# Reading a Nanobody Interface on RelB: A Guided Exercise

The target is the addiction module antitoxin RelB from a Parcubacteria group bacterium, possibly one domain of it. The binder is a nanobody, which reaches its target mainly through three loops: CDR1, CDR2 and CDR3. Every structure and every ranking here is computed, not measured, so whether any of these designs binds is unknown.

Target sequence: MAQPQTGVEIKYHPLVFRVDIPKLDKAVRERIKISIEKKLAIAPLLYGIPLRNELRPLRKVRIGDYRILFLLEDMEVFIIAIGNRKEIYKLTKKRIQVYTIW

Starting nanobody sequence: EVQLVESGGGLVRAGGSLRLSCAASLRSEELRVHIMGWFRQDPGKEREFVAAIQMLLGKTSYPDSVKGRFTISKDNARNAVYLQMNNLKPEDTAVYYCAVGNKYPSDPESYDYWGQGTQVTVSS

Folding the sequences together gives this model.
């Protein structure tokens, strides 16, 4: 479903694979992979819930207690962070903080 | 390791325009989480901030000396940034350097990688 016919391209912040994914158990990784393939790669506007305030213009997808936070720009989904709902917003603010001090 | 290639410099009359390009050798996902900037330098002086852009969110920064005349833009597919310079003045004459860094757009010490520079000369 993340095939060329949709035109949606999925890319990842380098720390997603180096930090976020290794923290997840296998069952959670599989659910997240399915959500990316079935939701974000197909209809990121439909499934992505807009964030507010300092996390604008980011969006999120919920997967149980986990979240995928991403930026949608044109036909690209750039996944910034994946993690537990209790930590993900603070983590994401840290990852984009260099961009908010302008 | 990281290479930045500037192009587009040259000689132009006052009031004219030039477009500088800079391509970075970083992977696109890595570049996307950086800032890119342009600085310029006269011989014997320190580098002067000209423009910067966040590669992720596209927010830009300019000093007053070029605001309204210069526009920085990005092309994430090509790992590149551009500097459109309009209404050029003789005081814009300098070597222009592309740079990749983090956090502070106007601080040269925030930039880890620098190009070799391209000459811009604006004649009266």
């Amino acid at each position: 479903m993340a095939q060329p016919q949709t035109g949606v391209e999925i890319k990842y912040h380098p720390l997603v694979f180096r930090v976020d994914i290794p923290k997840l158990d296998k069952a959670v990784r599989e659910r997240i992979k399915i959500s990316i393939e079935k939701k974000l790669a197909i209809a990121p506007l439909l499934y992505g819930i807009p964030l507010r305030n300092e996390l604008r213009p980011l969006r999120k997808v919920r997967i149980g207690d986990y979240r995928i936070l991403f930026l949608l720009e044109d036909m690209e989904v750039f996944i910034i962070a994946i993690g537990n709902r209790k930590e993900i917003y603070k983590l994401t603010k840290k990852r984009i903080q260099v961009y908010t001090i302008w | 390791e990281v290479q930045l290639v500037e192009s587009g410099g040259g000689l132009v009359r006052a009031g004219g325009s030039l477009r500088l390009s800079c391509a970075a050798s970083l992977r696109s996902e890595e570049l996307r989480v950086h800032i890119m900037g342009w600085f310029r330098q006269d011989p014997g002086k320190e580098r002067e901030f000209v423009a910067a852009i966040q590669m992720l969110l596209g927010k830009t920064s300019y000093p007053d000396s070029v605001k309204g005349r210069f526009t920085i833009s990005k092309d994430n597919a090509r790992n590149a940034v551009y500097l459109q310079m309009n209404n050029l003045k003789p005081e814009d004459t300098a070597v222009y350097y592309c740079a990749v860094g983090n956090k502070y757009p106007s601080d040269p010490e925030s930039y880890d990688y620098w190009g070799q520079g391209t000459q811009v000369t604006v004649s009266s």

Residues are numbered sequentially along each chain, not by an antibody scheme.

The starting design is modelled against a mixed surface. On the target, strand residues K11, E73, E76 and F78 offer charge beside an aromatic ring, while the tail from Q97 to W102 offers backbone and nonpolar side chains. From CDR1, binder E30 forms a salt bridge with target R18, R32 forms salt bridges with E73 and E76, and V33 nestles among H13, P14 and F78. From CDR2, L56 contacts F78 and Y99, L57 meets L71, and several neighbors gather around W102. CDR3 follows the tail, with Y104 against I101 and P105 against W102.

In each round, one replacement is made in the best design so far, called the parent. Try to guess each result before reading the prediction.

## Round 1: A52G

A52 sits in CDR2, where its small methyl group rests against target W102. What happens when A52G removes that side chain?

Prediction: A52G is predicted to be strongly deleterious, and the starting design remains the parent. The model finds no placement it can trust, so there are no new contacts to read. A likely reason is that glycine has no side chain to offer the nonpolar tryptophan.

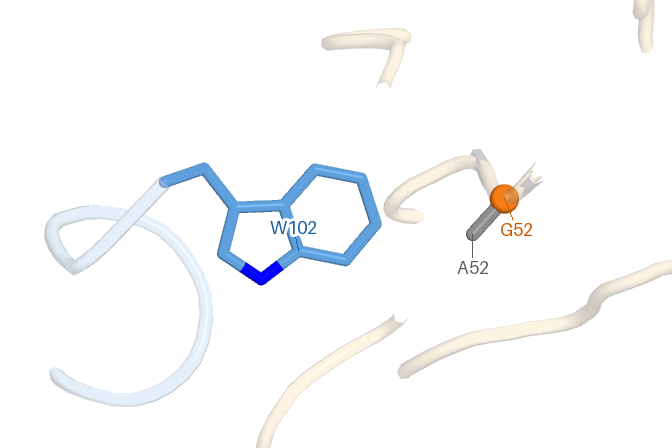
Close-up of A52G laid onto the earlier design's pose, with the old side chain in gray, the new one in orange and target residue W102 in blue. Each close-up shows one of several predicted models, with close polar atoms joined by dashes; the text follows the consensus of the predictions, so the two can differ.

## Round 2: P105F

P105, in CDR3, also lies against target W102. What does P105F do, exchanging a compact ring for a larger aromatic one?

Prediction: This replacement ranks better, and F105 is carried forward in the new parent. The pose shifts: F105 now contacts V98 and pairs backbone to backbone with Y99, as does K103. Q54 reaches V98 and L56 reaches I80, while I35, A52 and Q54 give up W102. The larger nonpolar surface of phenylalanine probably suits V98.

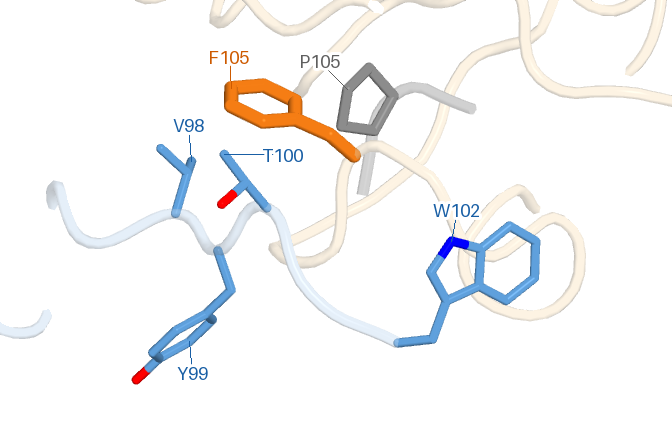
Close-up of P105F with target residues V98, Y99, T100 and W102.

## Round 3: I35L

In the parent, CDR1 residue I35 only lightly touches target V98. Does I35L, a change of shape between two nonpolar side chains of equal size, matter?

Prediction: It ranks far worse, so I35 stays. L35 actually makes a firmer contact with V98, and L56 and L57 gain L71 and L58. But the pose shifts, S28 loses its hydrogen bond to K11, and E29 and V33 both leave F78. The different branching of leucine may disturb how CDR1 sits.

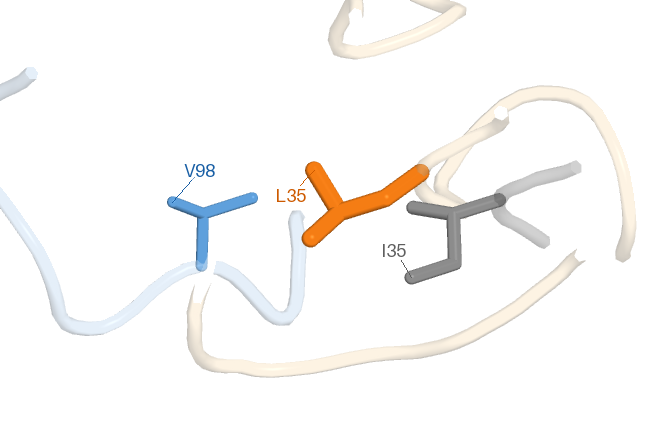
Close-up of I35L with target residue V98.

## Round 4: L57T

L57, in CDR2, fits against target L71 and I96, both nonpolar. How does the interface respond to L57T, which brings in a smaller side chain with a hydroxyl group?

Prediction: L57T is predicted to be strongly deleterious, and the parent is unchanged. The binder adopts a different pose, in which T57 meets F78 and W102 instead. Threonine is probably too small and too polar to replace leucine between L71 and I96.

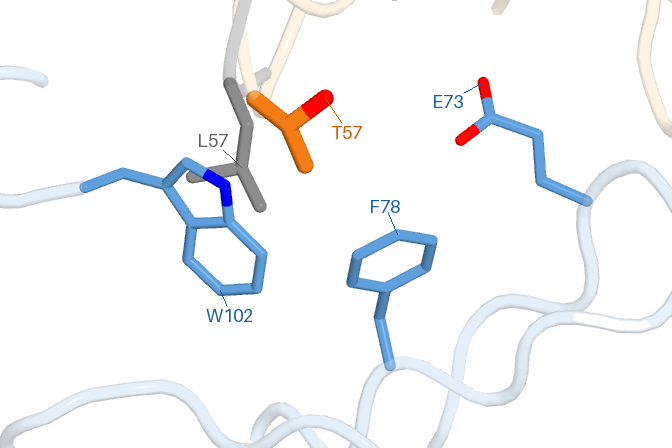
Close-up of L57T, with the old binder laid onto the new pose, and target residues E73, F78 and W102.

## Round 5: L57K

The same leucine, still touching target L71 and I96, is now replaced by a long, positively charged side chain. Can L57K be accommodated?

Prediction: The design ranks far worse, and L57 is kept. No reliable pose emerges, so the fate of K57 cannot be read from contacts. The likely problem is a charge placed where the target presents nonpolar side chains.

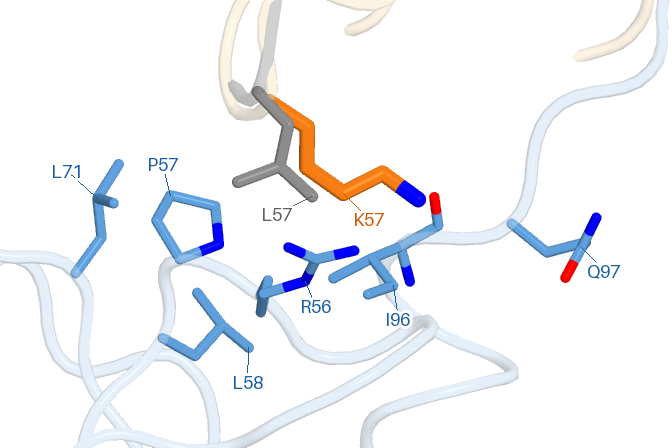
Close-up of L57K laid onto the earlier design's pose, with target residues R56, P57, L58, L71, I96 and Q97.

## Round 6: H34E

H34 belongs to CDR1 but has no steady contact with the target. Is it therefore free to change, even to the acidic residue in H34E?

Prediction: No; H34E is predicted to be strongly deleterious, and the parent stands. The model loses confidence in the whole placement. Since H34 touches nothing on the target, the contacts do not explain this result.

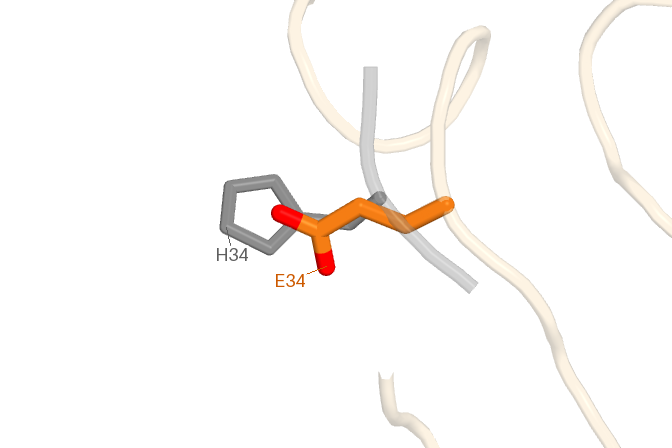
Close-up of H34E, where no target residue is close enough to be drawn.

## Round 7: R32Q

In the parent, CDR1 residue R32 forms a salt bridge with target E76 and lies against F78. What follows from R32Q, which keeps a polar side chain but removes its positive charge?

Prediction: R32Q ranks far worse, leaving R32 in place. Here too, the model offers no dependable pose. The simplest inference is that neutral glutamine cannot form the salt bridge that arginine makes with E76.

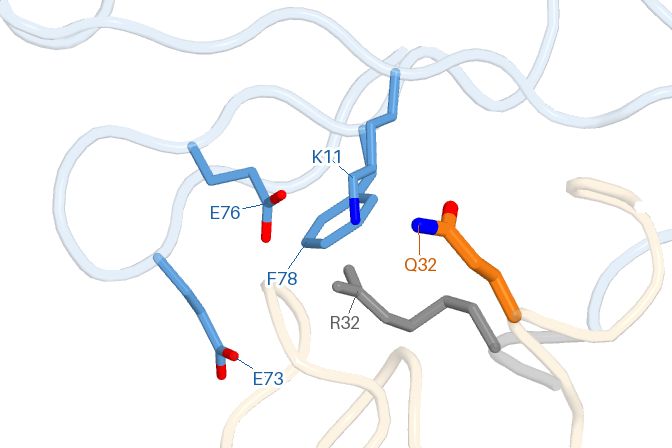
Close-up of R32Q with target residues K11, E73, E76 and F78.

## Round 8: S61E

S61, near the end of CDR2, just grazes target T100. What is the effect of S61E, which adds length and a negative charge?

Prediction: The replacement is predicted to be strongly deleterious and is not carried forward. The pose shifts, and E61 has no steady contact with the target. So slight a lost contact does not account for so large a drop, and the reason stays open.

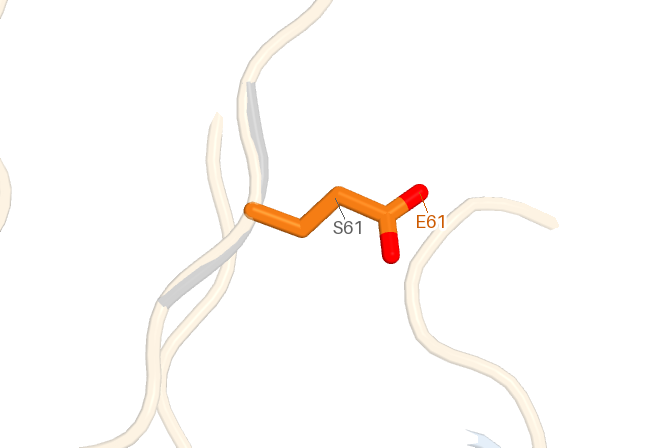
Close-up of S61E, with the old binder laid onto the new pose and no target residue close enough to be drawn.

## Round 9: Q54G

The side chain of Q54, in CDR2, hydrogen-bonds to the backbone of target I96 and also lies against V98. What remains after Q54G?

Prediction: Q54G ranks far worse, and Q54 is retained. The binder takes up a different pose, with G54 only brushing E73. Glycine has no side chain with which to make either of the original contacts, which probably contributes to the loss.

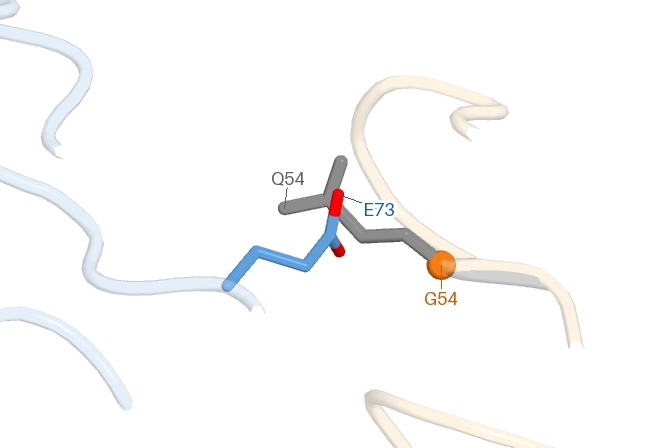
Close-up of Q54G, with the old binder laid onto the new pose, and target residue E73.

## Round 10: V33P

V33, in CDR1, contacts target H13 and F78. Could proline, also nonpolar, do the same job in V33P?

Prediction: The model says no: V33P is predicted to be strongly deleterious, and the parent does not change. No trustworthy pose is found. Proline's ring restricts the backbone, so the loop may be unable to keep the shape that valine allows.

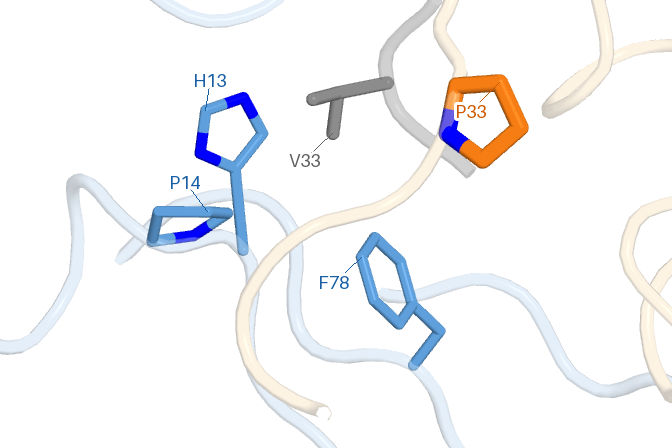
Close-up of V33P laid onto the earlier design's pose, with target residues H13, P14 and F78.

## Round 11: Q54I

Q54 returns, with its side-chain hydrogen bond to the backbone of target I96 and its contact with V98. Q54I keeps some bulk but gives up the polar group. Which matters more?

Prediction: Q54I ranks far worse, so glutamine stays. I54 still meets V98, and I35 now joins it there, but the hydrogen bond to I96 is gone and F105 loses V98. The missing hydrogen bond is a plausible cause, since isoleucine's side chain cannot form one.

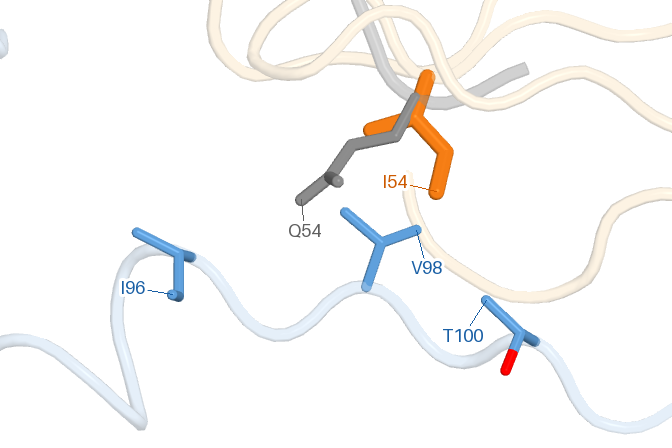
Close-up of Q54I with target residues I96, V98 and T100.

## Round 12: P108L

P108 lies in CDR3 without steady contact with the target. What does P108L change?

Prediction: Very little; it is predicted to be neutral, and the parent keeps P108. L108 makes no steady contact either. Elsewhere, L56 gains L71 and the K103 side chain hydrogen-bonds to the backbone of K94, yet the ranking hardly moves. A position facing no target residue may simply tolerate either side chain.

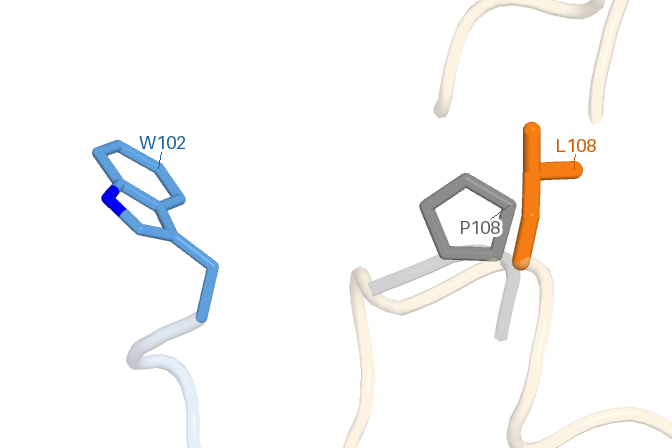
Close-up of P108L with target residue W102.

## Round 13: L56W

L56, in CDR2, sits among target F78, I80 and I96. Would the much larger aromatic side chain of L56W fill this nonpolar area better?

Prediction: L56W is predicted to be strongly deleterious, and leucine remains. The model gives no pose worth trusting. Tryptophan is nonpolar enough for these neighbors, so its bulk is the likelier difficulty.

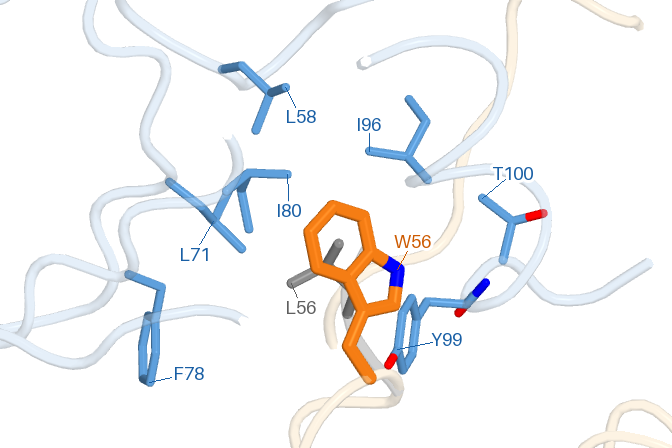
Close-up of L56W with target residues L58, L71, F78, I80, I96, Y99 and T100.

## Round 14: L57F

L57 still contacts target L71 and I96. After threonine and lysine, how does a larger, fully nonpolar side chain fare in L57F?

Prediction: It ranks far worse, and the parent stays as it is. F57 keeps L71 and I96 and adds P57 and L58 of the target, while E29 loses F78 and L56 loses I80. Gaining local contacts is not enough here; the extra size may cost its neighbors their fit.

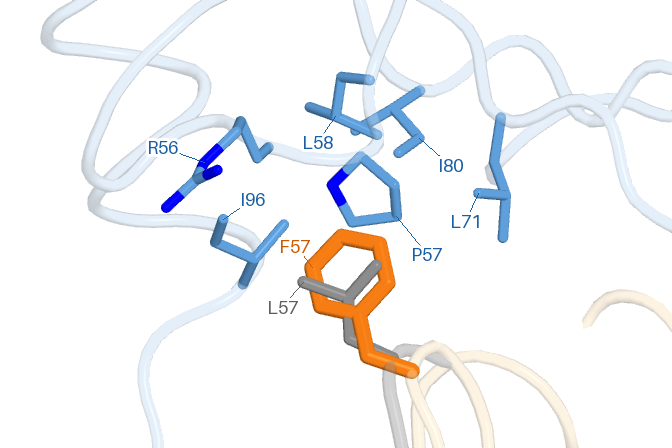
Close-up of L57F with target residues R56, P57, L58, L71, I80 and I96.

## Round 15: L56F

At L56, beside target F78, I80 and I96, L56F offers an aromatic ring smaller than tryptophan's. Is that a workable compromise?

Prediction: L56F is also predicted to be strongly deleterious, and L56 is kept. Once again the pose cannot be trusted. As with tryptophan, a side chain larger than leucine is probably hard to fit here.

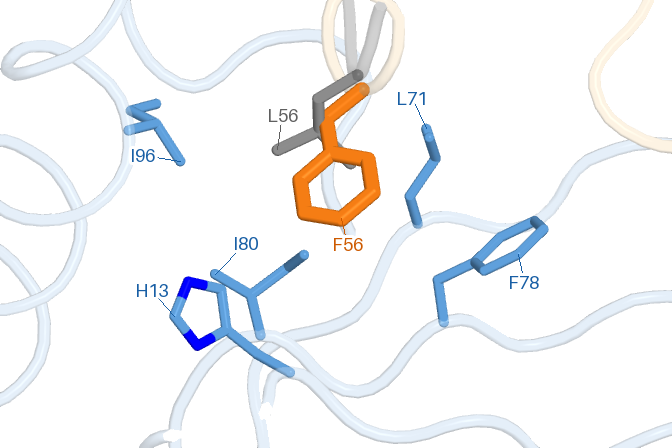
Close-up of L56F with target residues H13, L71, F78, I80 and I96.

## Round 16: S61L

S61 makes only a slight contact with target T100. What if S61L gives this spot a sizeable nonpolar side chain?

Prediction: S61L ranks far worse and is set aside. L61 does reach T100 and W102, and F49 and P63 also gain W102, but E29 and V33 both lose F78. The new contacts near the tail may come at the expense of those made by CDR1.

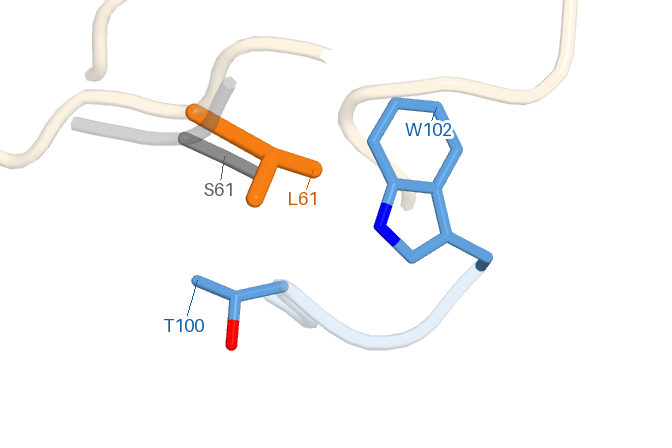
Close-up of S61L with target residues T100 and W102.

## Round 17: D107T

D107, in CDR3, lies against target W102 despite its negative charge. What does D107T do, replacing it with a neutral side chain of similar size?

Prediction: D107T is predicted to be beneficial, and T107 is carried forward. It keeps the contact with W102, while L56 gains L71 and S106 pairs backbone to backbone with T100. An uncharged side chain probably suits the nonpolar tryptophan better than aspartate does.

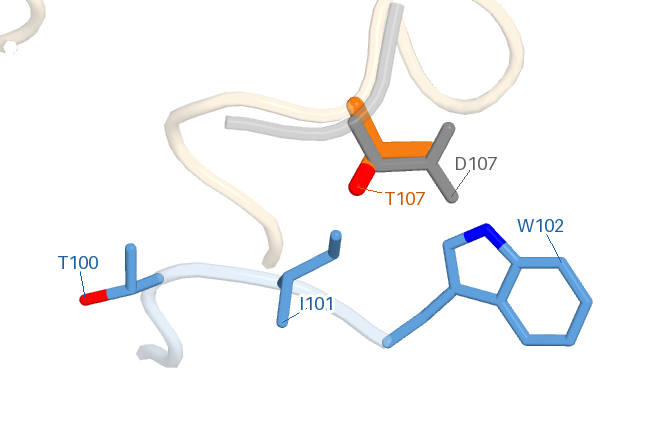
Close-up of D107T with target residues T100, I101 and W102.

## The best design

The overall best is the starting nanobody with P105F/D107T, which ranks far better than the start. Its predicted interface is modelled with confidence.

Final nanobody sequence: EVQLVESGGGLVRAGGSLRLSCAASLRSEELRVHIMGWFRQDPGKEREFVAAIQMLLGKTSYPDSVKGRFTISKDNARNAVYLQMNNLKPEDTAVYYCAVGNKYFSTPESYDYWGQGTQVTVSS

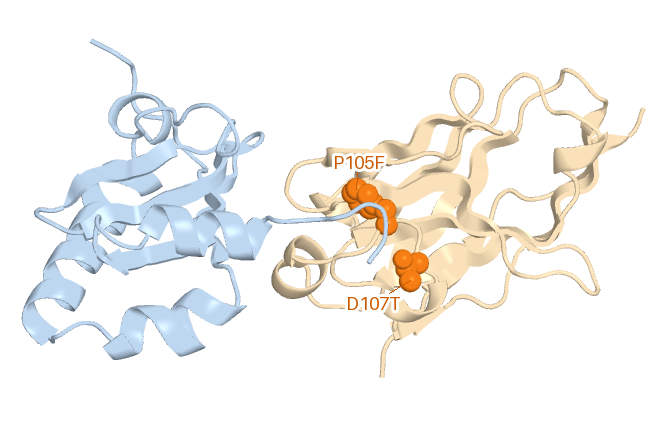
The whole final complex, with the target in pale blue, the binder in pale orange and the side chains that differ from the start as orange spheres.

## What this target wants from a binder

The predictions favor a nonpolar CDR2 center of exact size. Leucine at 57, against P57, L71 and I96 of the target, outranks threonine, lysine and phenylalanine; leucine at 56, near L71, F78 and I80, outranks both larger aromatics. More contact is not automatically better.

They also favor specific polar partners: a positive charge at 32 to meet E76, and glutamine at 54, whose side chain can both hydrogen-bond to the backbone of I96 and touch V98.

Along the target's tail, CDR3 does best in these models with phenylalanine at 105 and an uncharged threonine at 107, alongside backbone pairing with Y99 and T100. Each was tried as the only alternative to the original residue, so other side chains remain open.

Caution is advised at 33, where proline fails, at 35, where even leucine does, and at 52, where glycine does. Positions 34 and 61 also rank far worse when changed, though they touch the target little or not at all; only 108 appears tolerant, on the evidence of one replacement. Avoid, then, charge or extra bulk in the leucine-lined center, and do not assume that a residue without contacts is free to vary.